# Mutations in a nanobody designed against a ketosteroid isomerase-like enzyme

A tryptophan on a helix is the landmark of this site on a ketosteroid isomerase-like enzyme from Actinomycetota. Further aromatic residues and a loop bearing polar side chains lie nearby. All structures and binding effects here are computed by a predictive model, not measured.

Target sequence: MSDTALATEAAVHHAHEAYLDAINSNDVARFLATVTDDIVFLPPNSEPITGKGAVGPWVAAYFEAVQTVWSKTTVELVVADGLAYEWYRYQVVDSPRDGGEPTTDKGNGVNIYRPDADGAWSVWRDIWSAAS

Starting nanobody: QVQLVESGGGLVQAGGSLRLSCAASGRTLSIQAMGWFRQAPGKEREFVAAIMNVFRIKYYADSVKGRFTISRDNAKNTVYLQMNSLKPEDTAVYYCAAILIATDLKEEEYYDYWGQGTQVTVSS

Folding the sequences together gives this model.
Amino acid sequence: MSDTALATEAAVHHAHEAYLDAINSNDVARFLATVTDDIVFLPPNSEPITGKGAVGPWVAAYFEAVQTVWSKTTVELVVADGLAYEWYRYQVVDSPRDGGEPTTDKGNGVNIYRPDADGAWSVWRDIWSAAS
Amino acid sequence: QVQLVESGGGLVQAGGSLRLSCAASGRTLSIQAMGWFRQAPGKEREFVAAIMNVFRIKYYADSVKGRFTISRDNAKNTVYLQMNSLKPEDTAVYYCAAILIATDLKEEEYYDYWGQGTQVTVSS
Repeated sequence: MSDTALATEAAVHHAHEAYLDAINSNDVARFLATVTDDIVFLPPNSEPITGKGAVGPWVAAYFEAVQTVWSKTTVELVVADGLAYEWYRYQVVDSPRDGGEPTTDKGNGVNIYRPDADGAWSVWRDIWSAAS
Repeated sequence: QVQLVESGGGLVQAGGSLRLSCAASGRTLSIQAMGWFRQAPGKEREFVAAIMNVFRIKYYADSVKGRFTISRDNAKNTVYLQMNSLKPEDTAVYYCAAILIATDLKEEEYYDYWGQGTQVTVSS
């Protein structure tokens, strides 16, 4: 594996960590900084949520409702031709901000990352399905 | 287009229980959250509970917290409101509502579709 290939995989790993940290900050602006302008969310049982203009309000409602804590384990990561593919497993614990019983969910997802003009990698697509 | 049909209302004694159902049909995959509102005679319609479609995040008004439980059956496109420990103050017409773009789930102005309502009467 070439030095350039290793540097690219490291950059994608940093993008994964930045995305997860931003989600776990529960901060909409930090979250939106980790995704591309043409981000598409593909949630279960839902039409796609396309672009920061739709994703932002959706995520804002989520963070307003709960303090969310996600854990993700990368199952597979492949970088090729200016894209990165990641299969992850997740667990999420959502604690209602106005008090109430926390909930837990588990599932699998796929992130696709793209580099921007500055060479930083951001989430371009996020698709997931819940185990339950 | 989305249609919402409530059922399960009725007359019950204080301390009793009722379960409301709201069946959604049409373009149900476009719905990001569903909720329940209620309106007592002479009062403004008020938020009761809501549930987000994807994350199943549940919201409750303070007046019903601990007594009411909202839930969703995705296979049936149906949202339920289990109402326990009912009080005369819970007497109202209960409306099911759906929101296409989740934002402030407690604000009725953001809900795009509404059912016709079902009467709940709690006698002392």

Numbering is sequential along each chain and follows no antibody scheme. Each variant is compared with the working design, the best so far. Initially this is the starting nanobody, which has no reliably predicted position on the target.

## L29Y/N53T

This variant enlarges Leu29 in CDR1 to tyrosine and replaces Asn53 in CDR2 with threonine. Neither original residue has assignable contacts. The result is likely a poorer binder than the working design. Its placement remains uncertain, so no contact explains the decline.

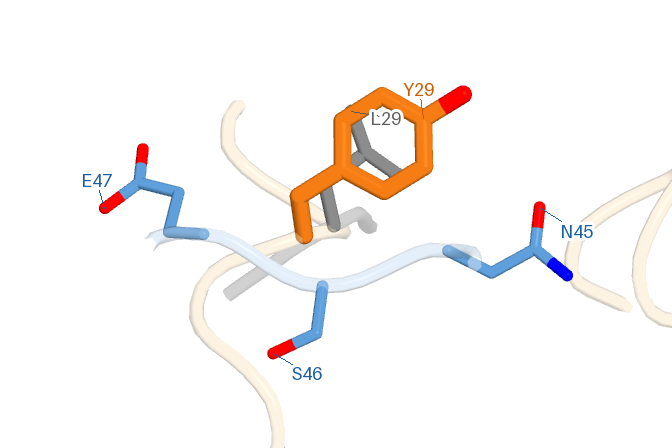
L29Y with target Asn45, Ser46 and Glu47, showing the old side chain in gray, the new one in orange and target residues in blue. Here and below, any dashes link polar atoms that lie close in one sampled model; the text follows the consensus of the predictions, so the two can differ.

## L29M/I57K

Binder Leu29 becomes methionine and Ile57 in CDR2 becomes positively charged lysine, again without known partners. Predicted affinity decreases, and no dependable pose emerges to show why.

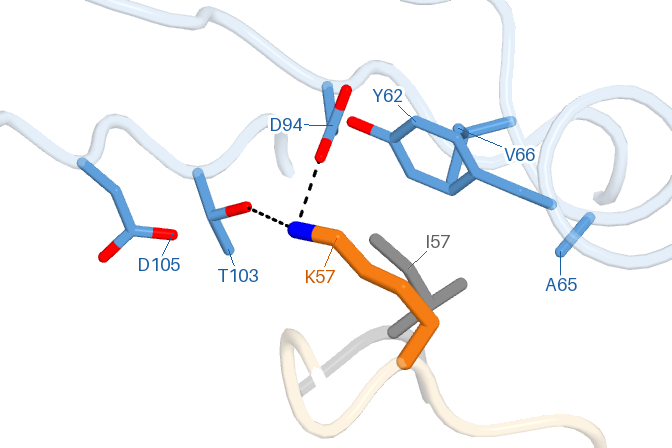
I57K with target Tyr62, Ala65, Val66, Asp94, Thr103 and Asp105.

## Q32V/R56Y

Valine replaces the polar Gln32 in CDR1, and tyrosine replaces the charged Arg56 in CDR2. Judged against the working design, the pair confers diminished predicted binding. The complex is still too uncertain to interpret.

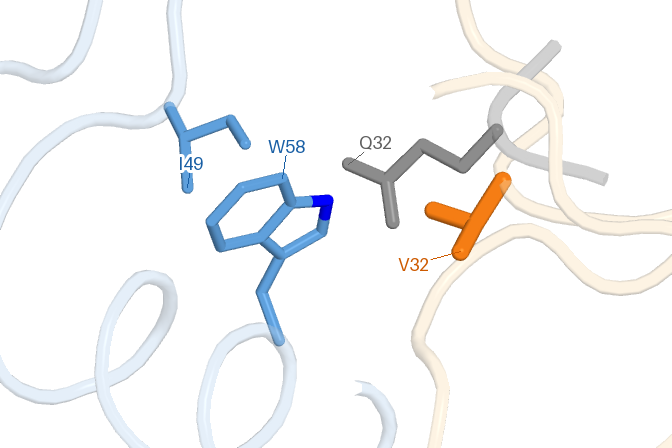
Q32V with target Ile49 and Trp58.

## L29I/S30G

In CDR1, Leu29 becomes its β-branched isomer and Ser30 loses its side chain. This variant is predicted to be a poorer binder. Glycine may loosen the loop, but there is no settled pose to support that idea.

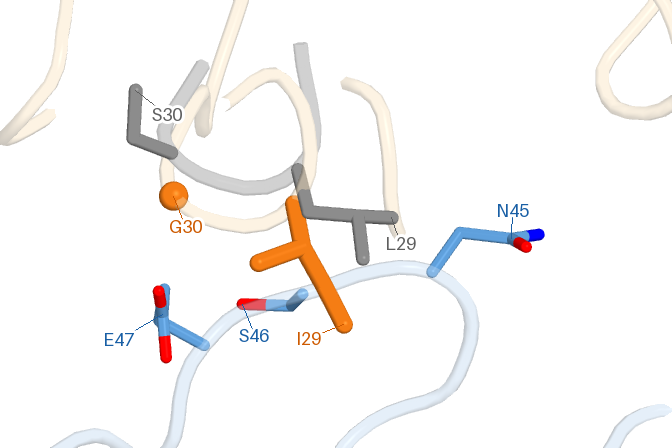
L29I/S30G with target Asn45, Ser46 and Glu47.

## V54I/A102F

Both mutations add hydrophobic bulk, at Val54 in CDR2 and Ala102 in CDR3. Affinity is expected to stay about the same. The binder's position is still unresolved, and neither mutation is kept.

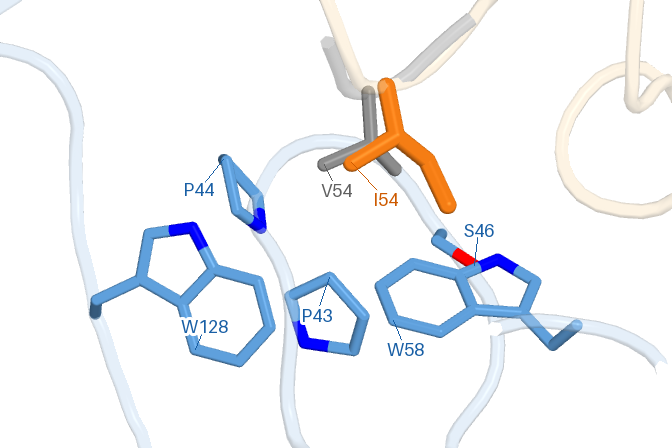
V54I with target Pro43, Pro44, Ser46, Trp58 and Trp128.

## Q32K

Lysine replaces the neutral amide of binder Gln32. Relative to the working design, still the starting sequence, this weakens modelled binding. No trustworthy contacts are available to account for it.

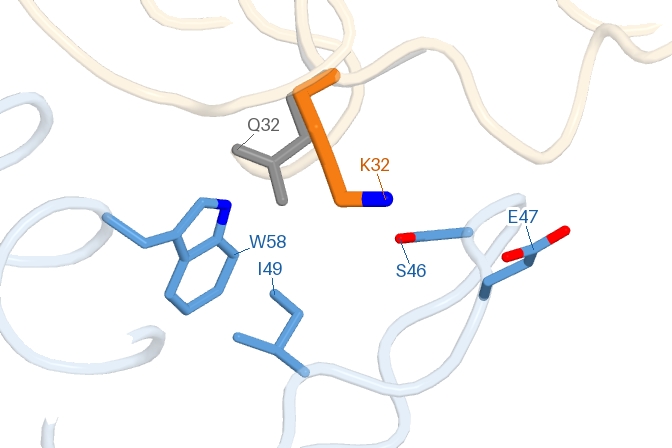
Q32K with target Ser46, Glu47, Ile49 and Trp58.

## I57P

Binder Ile57, which has no established partner, becomes proline. The variant is predicted to be a far better binder and becomes the working design.

The nanobody now adopts a well-defined pose, with its Pro57 against target Tyr62. Proline restricts the backbone and offers a compact nonpolar ring, so it may both shape CDR2 and suit the aromatic surface.

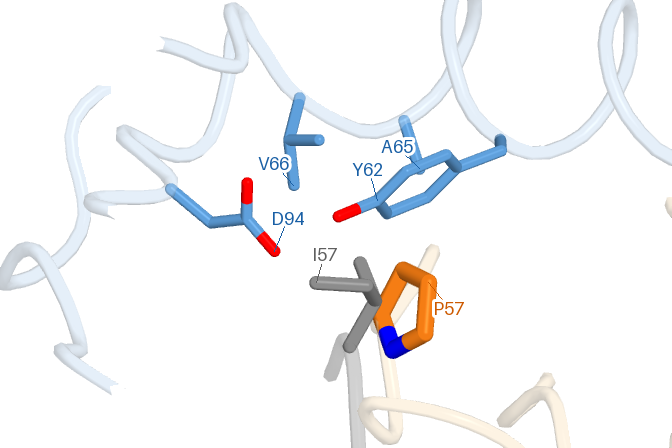
I57P with target Tyr62, Ala65, Val66 and Asp94.

## L29I/F55I

Binder Leu29 rests against target Asn45 and forms a backbone-to-backbone hydrogen bond with Glu47. Phe55 in CDR2 contacts target Tyr62, Trp70, Asp105 and Trp128. When both become isoleucine, predicted affinity falls sharply.

The defined pose is lost. Branching close to the backbone may fit poorly at either position, but the effects cannot be separated.

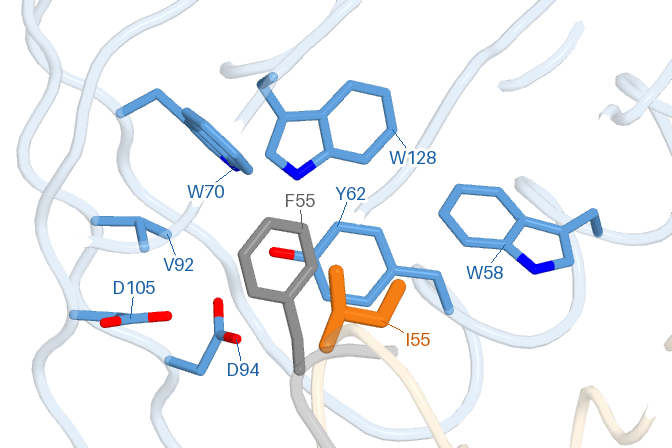
F55I with target Trp58, Tyr62, Trp70, Val92, Asp94, Asp105 and Trp128.

## P57D

Aspartate replaces binder Pro57, which lies against target Tyr62. Compared with the working design, this confers greatly diminished predicted binding.

The binder can no longer be placed reliably. Aspartate probably sacrifices the backbone restraint while putting a charge beside an aromatic surface. Isoleucine and lysine, seen here earlier, also lack that restraint.

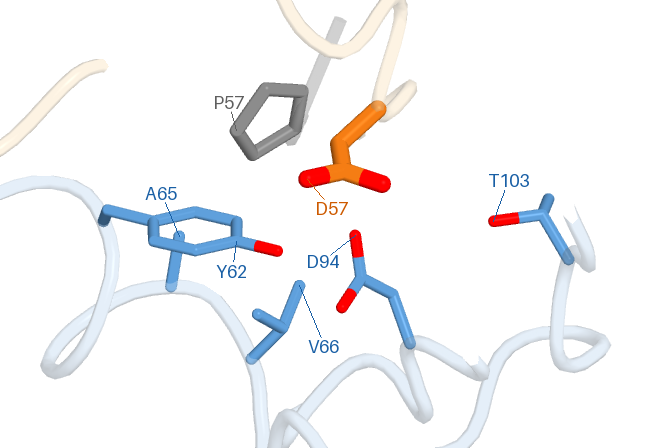
P57D with target Tyr62, Ala65, Val66, Asp94 and Thr103.

## K58W/A102L

Lys58 in CDR2, which only grazes target Ala65, becomes tryptophan. Binder Ala102, which sits against target Trp58, becomes leucine. The prediction is a much poorer binder.

The new tryptophan reaches target Pro96 and Thr103, and the leucine meets target Trp58 and Ala61. Binder Ser30, Val54 and Phe55 also gain contacts. However, binder Gln32 loses its packing against target Trp58, and binder Tyr59 loses a hydrogen bond to the backbone of target Ala61. The added bulk may shift the interface at a cost that the new contacts do not repay.

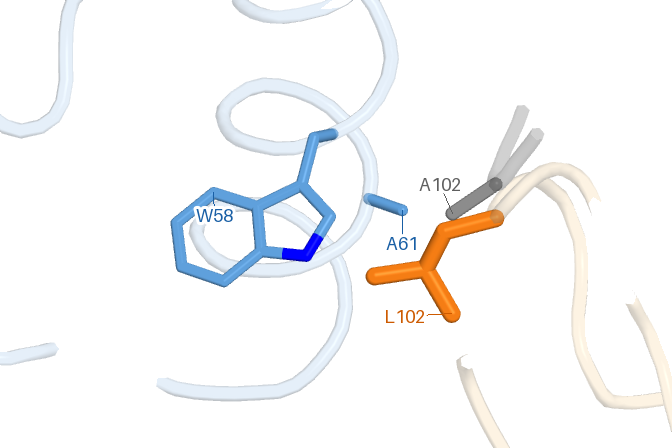
A102L with target Trp58 and Ala61.

## V54H

Binder Val54 nestles against target Pro43 and Trp58. With histidine in its place, affinity is expected to drop steeply. No credible pose remains, suggesting that a larger, more polar ring is ill suited to this nonpolar spot.

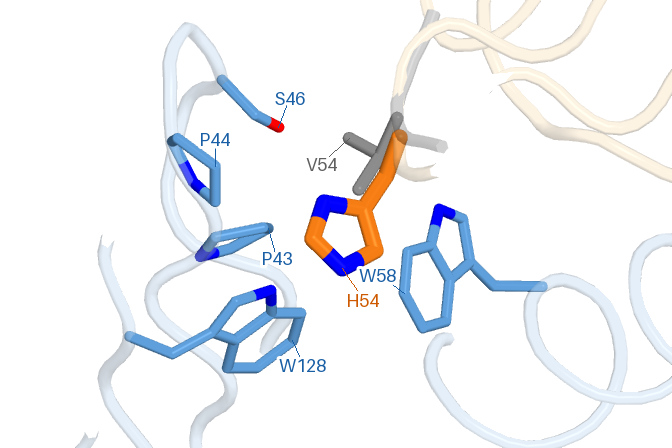
V54H with target Pro43, Pro44, Ser46, Trp58 and Trp128.

## L29P

Proline replaces binder Leu29, the partner of target Asn45 and of the Glu47 backbone. Judged against the working design, it confers much weaker modelled binding.

Pro29 merely brushes target Glu47, and binder Arg27 loses its salt bridge to that residue. Proline lacks both a backbone NH and leucine's reach, which plausibly disrupts pairing with this target loop.

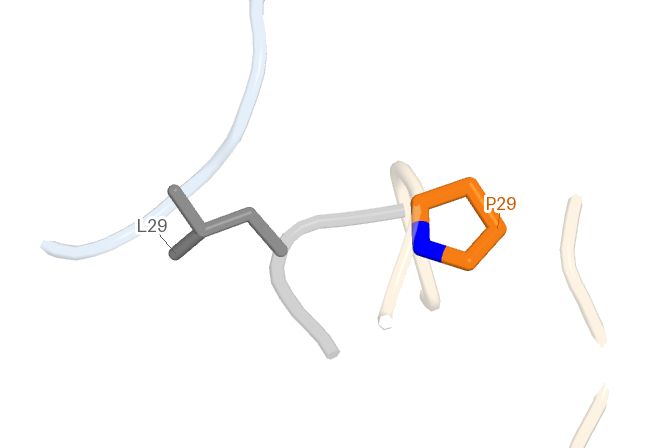
L29P, with the old binder laid onto the new pose and no target residue near enough to draw.

## F55L/I101E

Binder Phe55, which contacts target Tyr62, Trp70, Asp105 and Trp128, becomes leucine. Ile101 in CDR3, which has no consistent target contact, becomes glutamate. The variant is predicted to be a better binder, and both mutations join I57P in the working design.

Leu55 retains target Tyr62 and Trp70, while Glu101 finds no steady partner. Leucine may fit the aromatic cluster more easily, or glutamate may suit a position away from the target. The contacts do not show which matters.

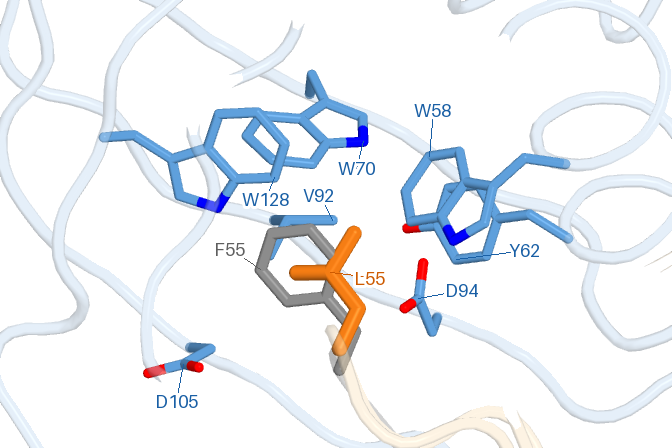
F55L with target Trp58, Tyr62, Trp70, Val92, Asp94, Asp105 and Trp128.

## Q32V/N53D

Binder Gln32 lightly contacts target Ile49 and Trp58, and binder Asn53 hydrogen-bonds to the backbone of target Asn45. With valine and aspartate in their places, computed affinity decreases greatly.

Val32 only skims target Trp58, and Asp53 lies loosely by target Asn45 and Ser46 without the hydrogen bond. Binder Ser30 and Ala102 gain contacts, but Tyr59 and Tyr60 lose theirs with target Glu64 and Asp98, respectively. Aspartate's inability to donate a side-chain hydrogen bond may contribute, although position 32 changes too.

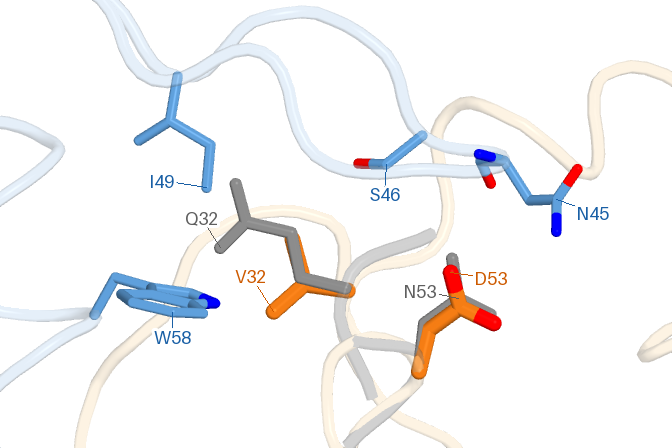
Q32V/N53D with target Asn45, Ser46, Ile49 and Trp58.

## L29F/L55I

Binder Leu29, beside target Asn45 and Glu47, becomes phenylalanine. Binder Leu55, against target Tyr62 and Trp70, becomes isoleucine. Relative to the working design, the pair confers far weaker predicted binding.

The pose becomes indeterminate, as it does in the earlier Ile55 variant. β-branching may be unwelcome here, but both variants also replace Leu29.

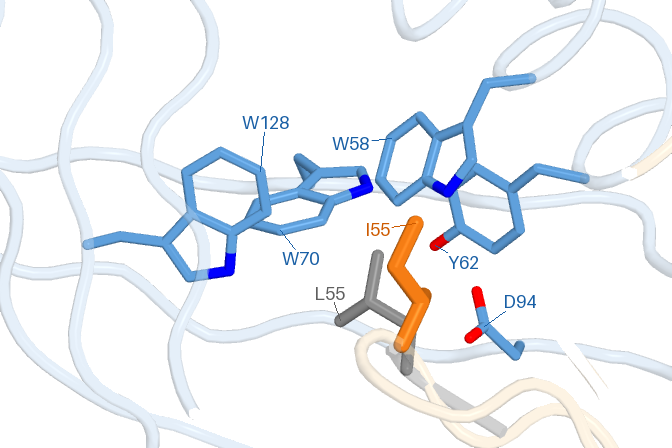
L55I with target Trp58, Tyr62, Trp70, Asp94 and Trp128.

## A102I/K106R

In CDR3, Ala102 rests on target Trp58, while Lys106 has no persistent partner. With isoleucine and arginine in their places, affinity is predicted to increase, and both mutations are kept.

Arg106 forms a salt bridge with target Glu64, and Ile102 makes glancing contact with target Pro57, Trp58 and Ala61. Binder Tyr59 trades packing against target Glu64 for Ala61. Binder Asn53 loses its hydrogen bond to target Asn45, so that bond appears dispensable, and binder Pro57 loses contact with target Ala65. The salt bridge is a plausible source of the gain, but neither mutation is tested alone.

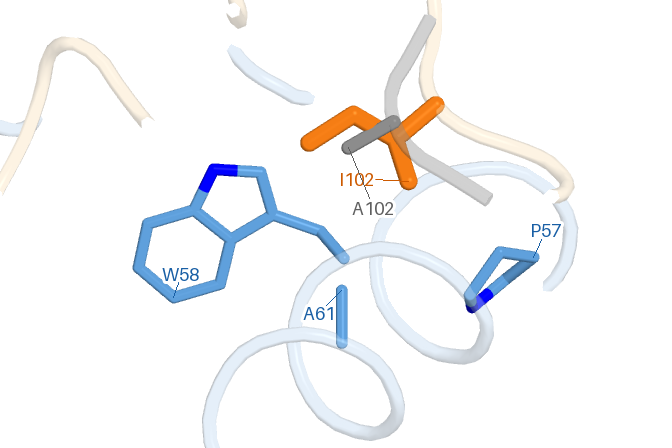
A102I with target Pro57, Trp58 and Ala61.

## The final design and what the target favors

The best design overall carries F55L/I57P/I101E/A102I/K106R. Its interface is confidently modelled, and it is predicted to bind far better than the start.

Final sequence: QVQLVESGGGLVQAGGSLRLSCAASGRTLSIQAMGWFRQAPGKEREFVAAIMNVLRPKYYADSVKGRFTISRDNAKNTVYLQMNSLKPEDTAVYYCAAILEITDLREEEYYDYWGQGTQVTVSS

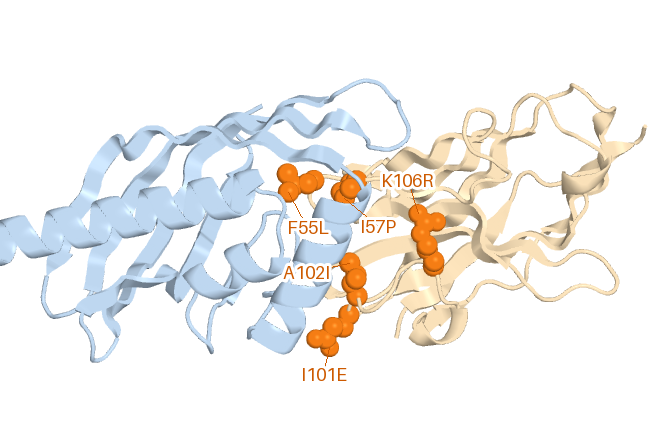
The final complex, with the target in pale blue, the binder in pale orange and side chains that differ from the start as orange spheres.

The predictions favor a compact, nonpolar CDR2 against the target's aromatic residues. Binder Pro57, on target Tyr62, has the clearest support. Binder Val54 fits against target Pro43 and Trp58, Leu55 against target Tyr62 and Trp70, and the unvaried Met52 against target Trp58 and Ala61.

Around this core, they favor keeping binder Leu29 for packing and backbone pairing with the target's Asn45–Glu47 loop, and Gln32 beside target Trp58. Binder Arg27 and Arg106 supply positive partners for target Glu47 and Glu64. Binder Tyr59 hydrogen-bonds to the backbone of target Ala61, and framework Lys65 lies against target Asp98.

In the binder, the predictions disfavor proline at 29, lysine at 32, histidine at 54 and aspartate at 57. Isoleucine at 55, aspartate at 53 and tryptophan at 58 are also suspect, though only from paired mutations. Overall, they appear to reward loop shape and side-chain fit more than added bulk.